The binder covers a largely helical surface on an HTH MarR-type domain-containing protein from Oxalobacteraceae, where hydrophobic side chains lie among polar and charged ones, bordered by short loops. It is a 74-residue minibinder with three helices. All structures here are generated by a model, and each effect on binding is predicted from those structures rather than measured.

Target sequence: MGERYLKSVRLLAECMQGFERVSGDAVRQNGLTHAQFDIIATLGNTTGMSYKELGERTLITKGTLTGVIERLEQKGLVLRERSCDDKRSFFVRLTPAGDQVFCDVFPKVIARGKELFTAYSDADFAALEDALGLLRARIRGNDDGDSPTPSPFHLKETP

Starting binder: MLTEEERKKLERKERKKKLKRLVREYGNTDNEEKKGIALYQIFGVYSQIEDEEELIDAILELLKAFAEVAEENQ

Backbone model:
Amino acid sequence: MGERYLKSVRLLAECMQGFERVSGDAVRQNGLTHAQFDIIATLGNTTGMSYKELGERTLITKGTLTGVIERLEQKGLVLRERSCDDKRSFFVRLTPAGDQVFCDVFPKVIARGKELFTAYSDADFAALEDALGLLRARIRGNDDGDSPTPSPFHLKETP
Amino acid sequence: MLTEEERKKLERKERKKKLKRLVREYGNTDNEEKKGIALYQIFGVYSQIEDEEELIDAILELLKAFAEVAEENQ
Repeated sequence: MGERYLKSVRLLAECMQGFERVSGDAVRQNGLTHAQFDIIATLGNTTGMSYKELGERTLITKGTLTGVIERLEQKGLVLRERSCDDKRSFFVRLTPAGDQVFCDVFPKVIARGKELFTAYSDADFAALEDALGLLRARIRGNDDGDSPTPSPFHLKETP
Repeated sequence: MLTEEERKKLERKERKKKLKRLVREYGNTDNEEKKGIALYQIFGVYSQIEDEEELIDAILELLKAFAEVAEENQ
């Protein structure tokens, strides 16, 4: 039973991955890739960002960031401008069309997450919240003194 | 020039940093739209992780980060 808790933590991780997949269906149905919408959502309700800021705030690697932004610019969803402070960098912002895409798609992303729970009763939510809350409380209490549990994960998978 | 293993280790570190920042952004705003964006991006971190040990570590970091934010907001 040395690995019992890891099955539960693994299930949580798989749920997080599943949430992204399900919510992403709305993005794909609107003709956008995950990377494209990541940029659109990151720029939403801002005045724009440098490439450096976008690289830090999105999940897109440097090697692909320029290409994704160029695709969005070709779609008329973003504008690129040379930065006044650093002429080697670009400042990127949503166009009015890009802002409209964000406003149209983002609620659909949220709604897809809600759809996963349409069959949940209040009791189902309460049971889930109780289990997760107990785990969170255990972690919060353990975090109290330091960083001492560097390897509670003695998962030494010998390949 | 980085080896494949060094590159993966650097990416893992970067994902952990981004996760902590995203949780703080989620907790430090009252704007429901910004909370939703942060949450979408948090889910995206997990979609990039294939290594089981990293997945487990990332879940524990998430819960720890949320606990820290909740304590600060008391």

## Variant 1: Y40H

Y40H, in binder helix 2, comes out behind the starting design in the prediction. Histidine offers a smaller, more polar ring than tyrosine, but neither design can be placed reliably on the target, so contacts cannot explain the difference. The starting design remains the running best.

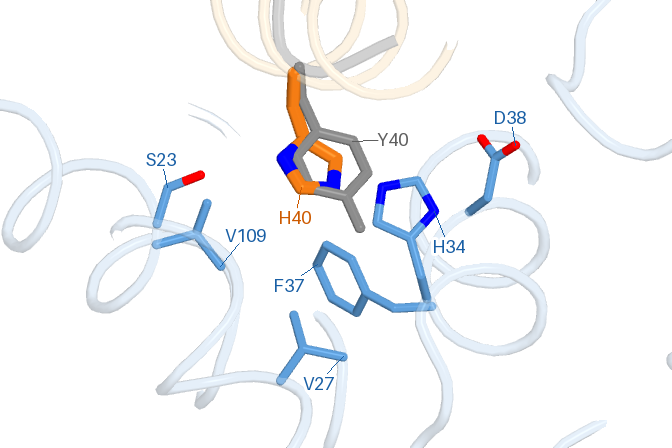
Y40H, with the old side chain in gray, the new one in orange, and target residues including Ser23, His34 and Phe37 in blue. Here and below, any dashes link polar atoms that lie close in one sampled model; the description keeps to bonds found in a majority of the models.

## Variant 2: K34R+I59V

K34R+I59V is predicted to stabilize the complex greatly. The binder now takes up a well-defined position. In helix 3, Val59 rests against target Val9, Leu12 and Ala13, a hydrophobic patch suited to a compact side chain. In helix 2, Arg34 hydrogen-bonds to the backbone of target Thr42, although it also lies near the positive charge of target Arg57. Either mutation could be responsible, and both enter the running best.

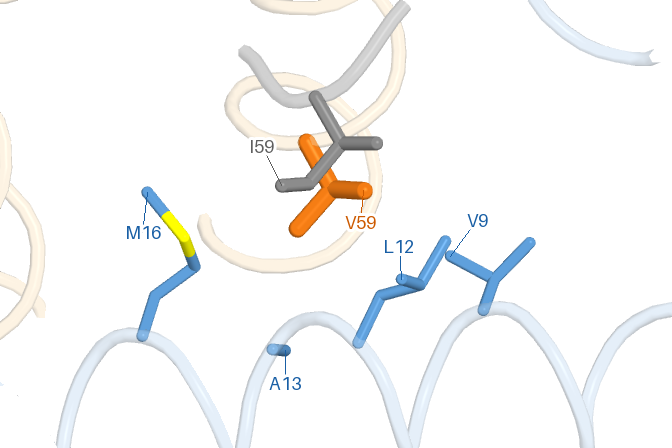
I59V beside target Val9, Leu12, Ala13 and Met16.

## Variant 3: I42H+L63P

I42H+L63P falls far behind the running best in the prediction. Binder Ile42, in helix 2, only grazes target Met16, while Leu63, in helix 3, packs against target Leu135 and Ile139. With the mutations, no reliable arrangement emerges. Proline may distort helix 3, and histidine may disturb the binder's own packing, but their effects cannot be separated.

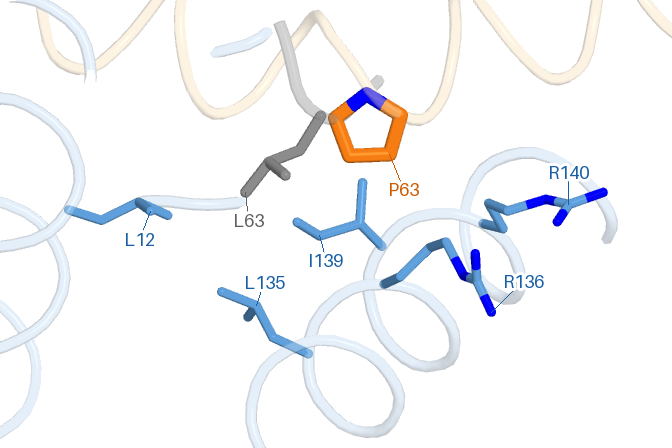
L63P with target Leu135, Ile139 and nearby residues.

## Variant 4: R34S+E52D

R34S+E52D is predicted to destabilize the complex. Binder Ser34 hydrogen-bonds to target Asn45, replacing the arginine's bond to the Thr42 backbone. In helix 3, Asp52 preserves the glutamate's salt bridge with target Arg10. Elsewhere, binder Lys18 loses its bond to the backbone of target Ile60. Both shorter side chains find partners, but perhaps at the price of a shift in how the binder sits.

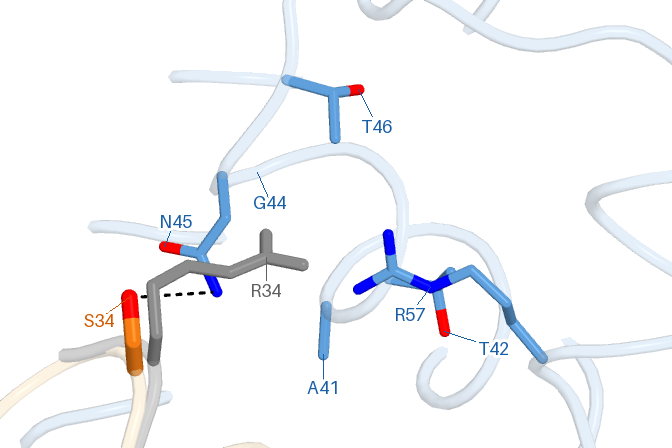
R34S near target Thr42, Asn45 and Arg57.

## Variant 5: E33Y+Q41S

The prediction puts E33Y+Q41S, both in helix 2, far behind. In the running best, Glu33 hydrogen-bonds to target Asn45 and lies against Phe102 and Phe106. Binder Gln41 bonds to target Asp38, Thr42 and the Arg57 backbone. The variant has no dependable placement. Serine is probably too short to span the glutamine's partners, though the bulky tyrosine may also contribute.

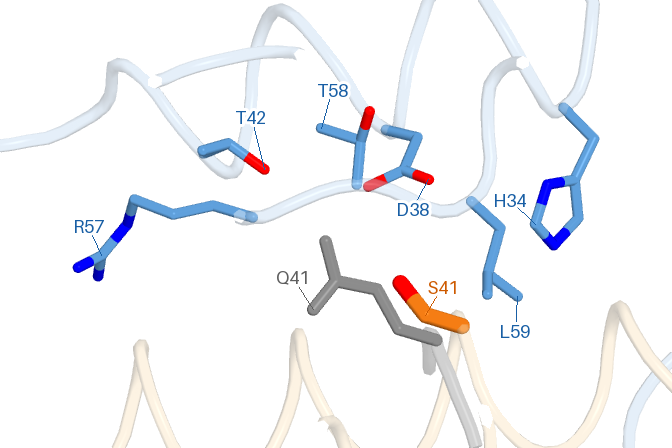
Q41S among target Asp38, Thr42 and Arg57.

## Variant 6: Q41E+L63A

Q41E+L63A is expected to destabilize the complex severely, and the binder's position becomes uncertain. Glutamate keeps the shape of binder Gln41 but loses its hydrogen-bond donor and would bring negative charge toward target Asp38. Alanine removes most of the side chain with which binder Leu63 reaches target Leu135 and Ile139. Either change could be costly.

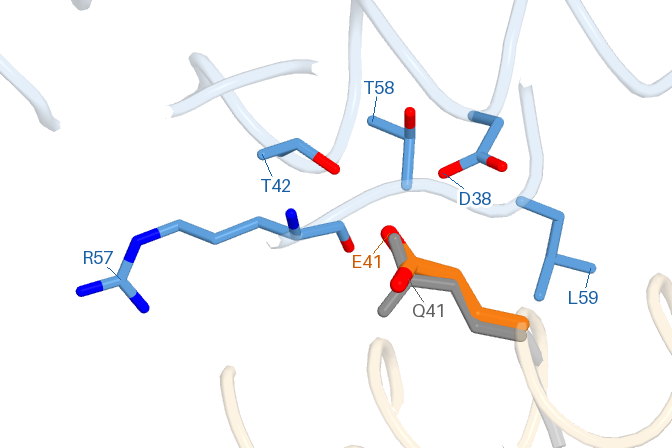
Q41E laid onto the earlier design's pose, with target Asp38, Thr42 and Arg57.

## Variant 7: E33R

E33R comes out behind in the prediction. Binder Arg33 still touches target Phe102, but gives up the glutamate's hydrogen bond to Asn45 and its contact with Phe106. Binder Ile37 also leaves Phe106, and Lys18 loses its bond to target Ile60, while Tyr40 gains contact with target Ser23. The longer, positive side chain seems to fit this aromatic patch less well.

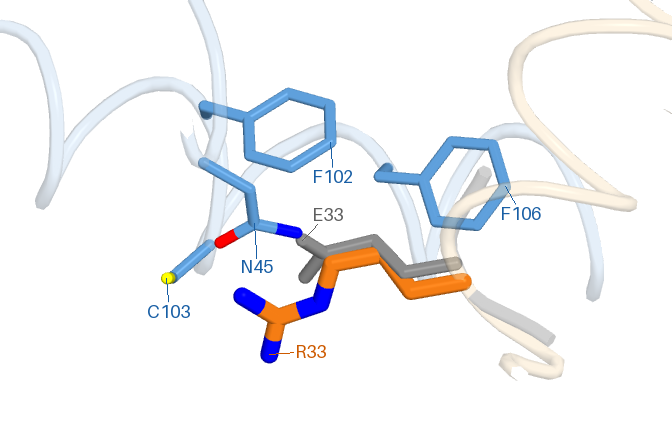
E33R beside target Asn45, Phe102 and Phe106.

## Variant 8: K18H

K18H, in helix 1, is predicted to destabilize the complex. Binder Lys18 reaches into a target loop, lying along Leu59 and hydrogen-bonding to the backbone at Gly55, Thr58 and Ile60. A flexible chain with a positive tip suits such a cluster of carbonyl oxygens. Histidine is shorter and mostly neutral, which may be why this variant cannot be positioned with confidence.

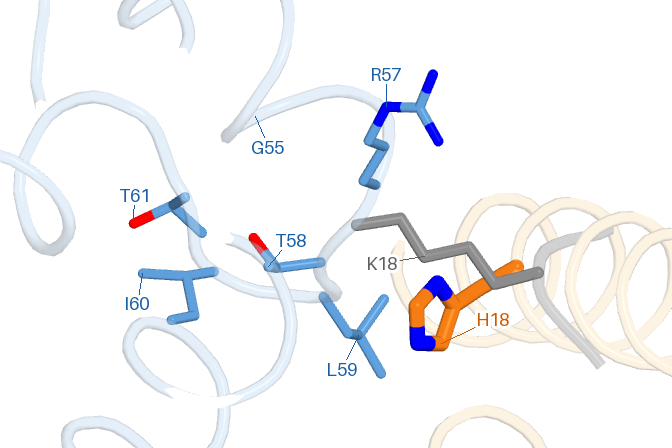
K18H with target Gly55, Thr58, Leu59 and Ile60.

## Variant 9: E33Y

On its own, E33Y ends up behind in the prediction. Binder Tyr33 contacts target Phe106 but loses Phe102 and the bond to Asn45. Binder Tyr40 and Glu71 gain contacts with target Ser23 and Arg140, respectively, and binder Glu68 no longer lies near the like charge of target Asp143, but Lys18 loses its bond to target Ile60.

Both replacements for Glu33 forfeit the Asn45 bond, suggesting that it matters. The setback is also milder than with E33Y+Q41S, which implicates Q41S in that larger loss.

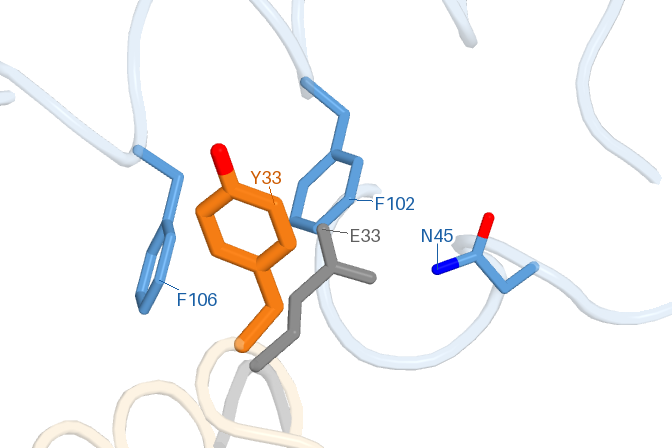
E33Y next to target Asn45, Phe102 and Phe106.

## Variant 10: R21N

R21N is computed to destabilize the complex. From helix 1, binder Arg21 leans on target Glu56 and hydrogen-bonds to its backbone. Asn21 makes no lasting contact with the target, probably because it is too short. Binder Tyr40 picks up packing with target Ser23 and a hydrogen bond to His34, apparently without making up the difference.

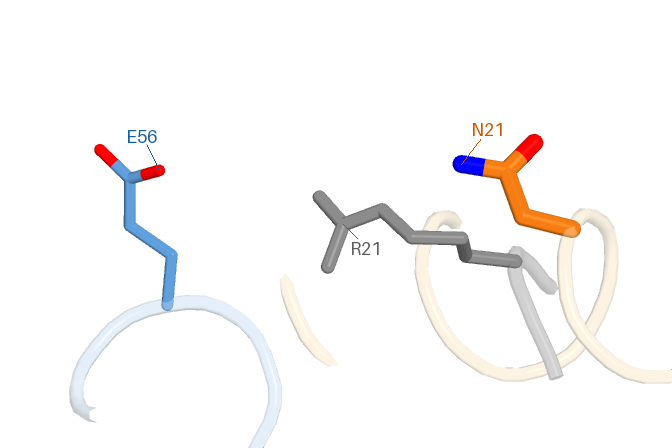
R21N and target Glu56.

## Variant 11: L22Y+Y46G

L22Y+Y46G lands far behind in the prediction. Binder Leu22, in helix 1, merely brushes target Arg57 and Leu59. Tyr46, in helix 2, packs against target Met16 and Gln17 and bonds to Gln17 through its own backbone. The variant has no well-defined placement. Glycine removes the ring and may loosen the helix, while tyrosine at position 22 may crowd its surroundings.

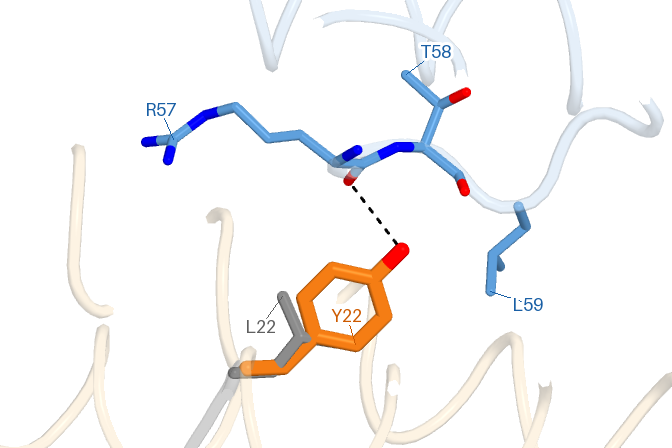
L22Y near target Arg57, Thr58 and Leu59.

## Variant 12: R21K

R21K is predicted to destabilize the complex. Lysine keeps the charge, yet it only skims target Glu56 and lacks the arginine's backbone hydrogen bond. Binder Ala67 also loses contact with target Arg136, as Glu71 gains contact with target Arg140. Together with R21N, this suggests that position 21 depends on arginine's reach and hydrogen-bonding geometry.

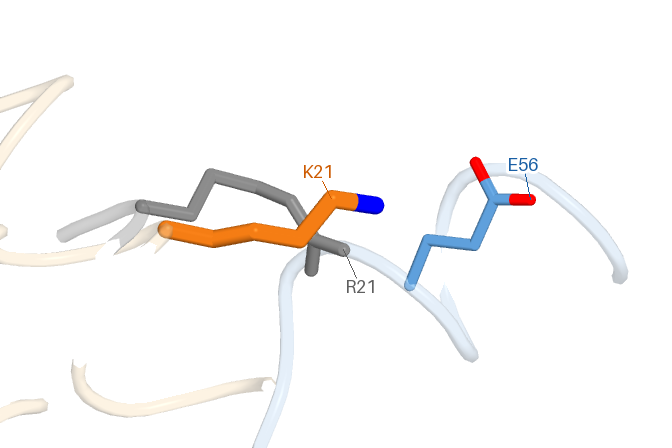
R21K beside target Glu56.

## Variant 13: F43W+Y46F

F43W+Y46F, both in helix 2, comes out ahead in the prediction. Binder Trp43 keeps the phenylalanine's contacts with target Met16, Phe19 and Glu20 and extends to Ser23. Binder Phe46 retains target Met16 and the backbone bond to Gln17, but no longer packs against Gln17.

Elsewhere, binder Ala67 replaces Lys64 against target Ile139, Lys18 loses its bond to target Ile60, and Arg21 stops packing against target Glu56. Broader coverage by tryptophan may explain the gain, although this pair alone cannot show that. Both mutations are carried forward.

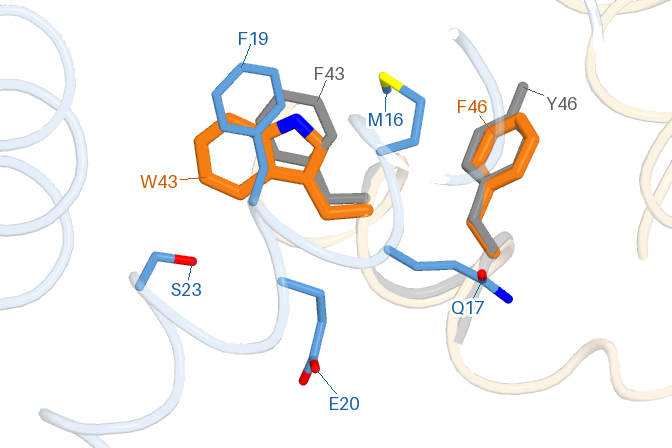
F43W+Y46F with target Met16, Gln17, Phe19, Glu20 and Ser23.

## Variant 14: L62M

L62M, in helix 3, is predicted to stabilize the complex and joins the running best. Leucine and methionine both sit against target Met16, so the contacts do not explain the gain. The unbranched, more flexible methionine may simply fit more comfortably.

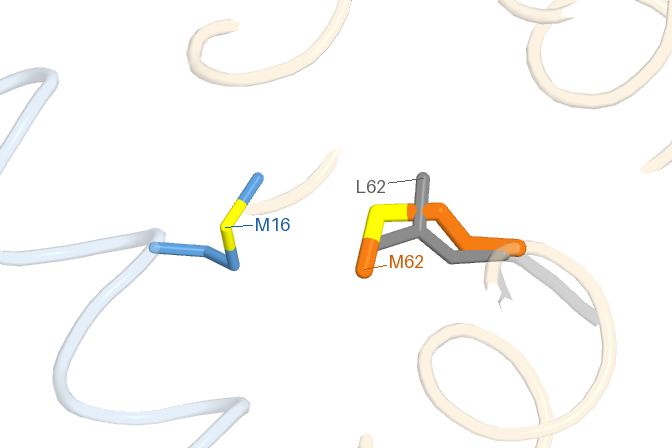
L62M next to target Met16.

## Variant 15: W43F

With W43F, the design drops behind in the prediction. Binder Phe43 still meets target Met16, Phe19 and Glu20, but no longer reaches Ser23. This reversal isolates position 43: tryptophan is favored over phenylalanine in this background, plausibly because its larger ring system extends farther along the target helix. Trp43 stays.

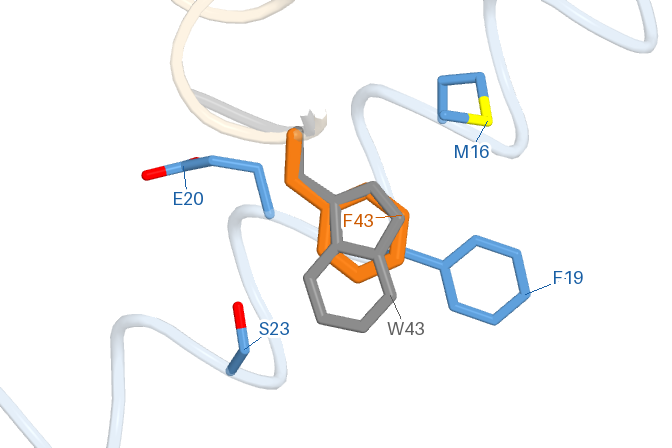
W43F beside target Met16, Phe19, Glu20 and Ser23.

## Variant 16: Q48V+Q74D

Q48V+Q74D is expected to destabilize the complex. In helix 2, Val48 loses the glutamine's light contact with target Leu59. At the binder's C-terminus, previously without a steady partner, Asp74 forms a salt bridge with target Arg140, and binder Glu68 is no longer close to target Asp143. These electrostatic changes look helpful, so the contacts explain the result poorly. Valine's low helix propensity may play a part.

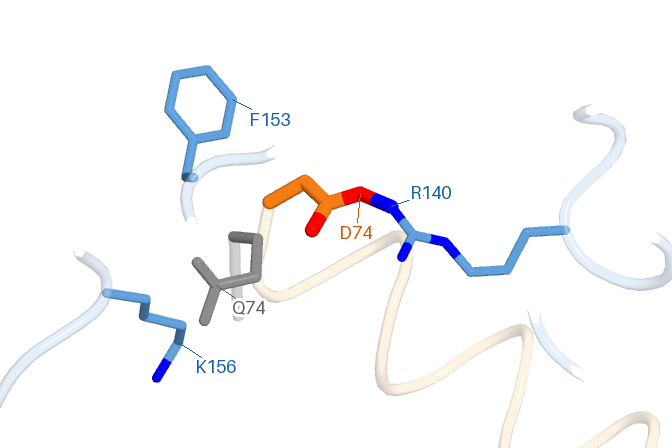
Q74D with target Arg140, Phe153 and Lys156.

## Variant 17: I37T+Q41N

The prediction places I37T+Q41N, both in helix 2, far behind. Binder Ile37 packs against target Ala41, Phe102 and Phe106, whereas threonine keeps only Ala41. Binder Asn41 still bonds to target Asp38 but misses Thr42 and the Arg57 backbone.

Binder Arg21 also loses its bond to the target backbone at Glu56. Binder Arg34 loses those at Ala41 and Gly44 and approaches target Arg57, while Ile56 gains contact with target Leu6. Shortening both side chains probably loosens this region, though neither can be blamed alone.

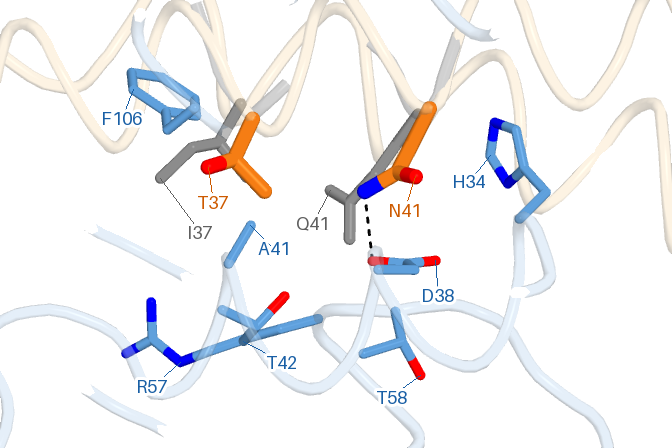
I37T+Q41N among target Asp38, Ala41, Thr42, Arg57 and Phe106.

## Variant 18: S47G

S47G comes out ahead in the prediction and is carried forward. Near the end of helix 2, binder Ser47 rests against target Glu20, which glycine hardly reaches. Less contact is no obvious reason for a gain. Removing the side chain may relieve crowding or let neighboring residues settle more closely.

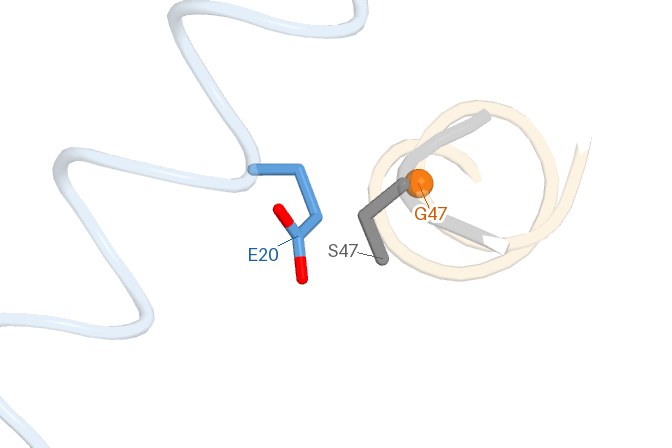
S47G and target Glu20.

## Variant 19: W43K

W43K comes out about level in the prediction, so the running best keeps tryptophan. Binder Lys43 lies along target Phe19 and Glu20 and hydrogen-bonds to Ser23, but loses Met16. The backbone bonds from binder Phe46 and Ile49 to target Gln17 also disappear. Tryptophan and lysine both reach Ser23, which phenylalanine does not, so reach may matter more here than aromaticity.

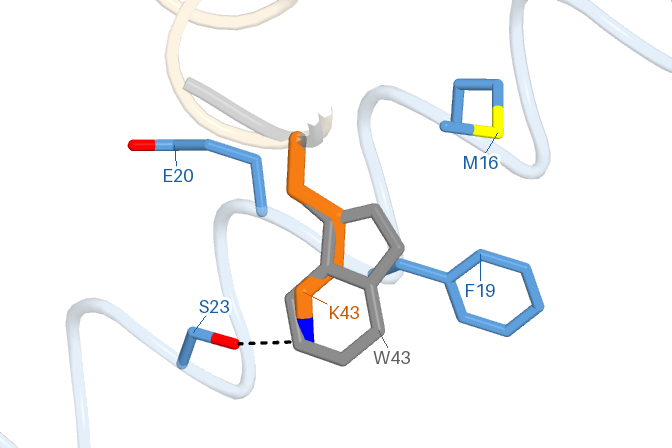
W43K with target Met16, Phe19, Glu20 and Ser23.

## The overall best and what the target favors

The overall best is variant 18, which carries K34R+F43W+Y46F+S47G+I59V+L62M. It comes out far ahead of the start in the prediction, with a confidently modelled interface.

Final binder: MLTEEERKKLERKERKKKLKRLVREYGNTDNEERKGIALYQIWGVFGQIEDEEELIDAVLEMLKAFAEVAEENQ

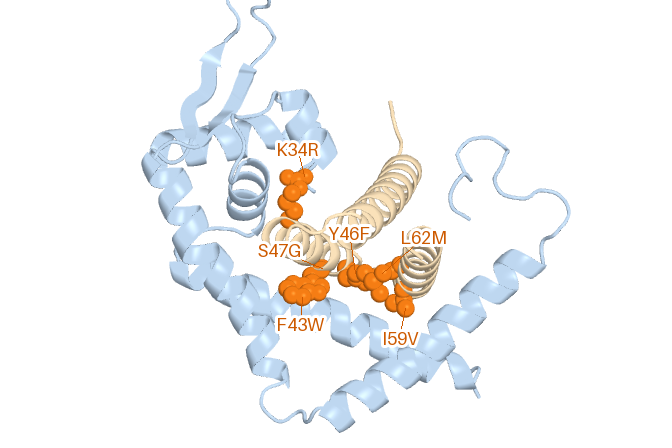
The whole final complex, with the target in pale blue, the binder in pale orange, and side chains that differ from the start as orange spheres.

The predictions favor a binder whose helix 2 combines hydrogen bonds with hydrophobic packing. Gln41 has the length and amide group to link target Asp38, Thr42 and the Arg57 backbone. Glu33 bonds to target Asn45 and joins Ile37 against target Phe102 and Phe106. Tyr40 lays its ring among target Val27, His34 and Phe37. Position 43 suits a long side chain that reaches target Ser23, and position 47 prefers glycine to serine.

On helix 1, they favor long, positive side chains, Lys18 and Arg21, that donate hydrogen bonds to the target backbone from Gly55 to Thr58. Helix 3 supplies mostly hydrophobic contacts: Val59 against target Val9, Leu12 and Ala13, Leu63 against target Ile139, and Met62 sharing target Met16 with Phe46 of helix 2. Binder Glu52 adds a salt bridge to target Arg10.

They argue against shortening the polar side chains that reach the target backbone, or replacing Glu33 with arginine or tyrosine. The largest predicted losses all come from paired mutations that alter Gln41 or put proline or glycine in place of a helical packing residue. Keeping a charge or adding a salt bridge does not ensure a better prediction, which seems to depend more on each side chain having the right length and chemistry for its partners.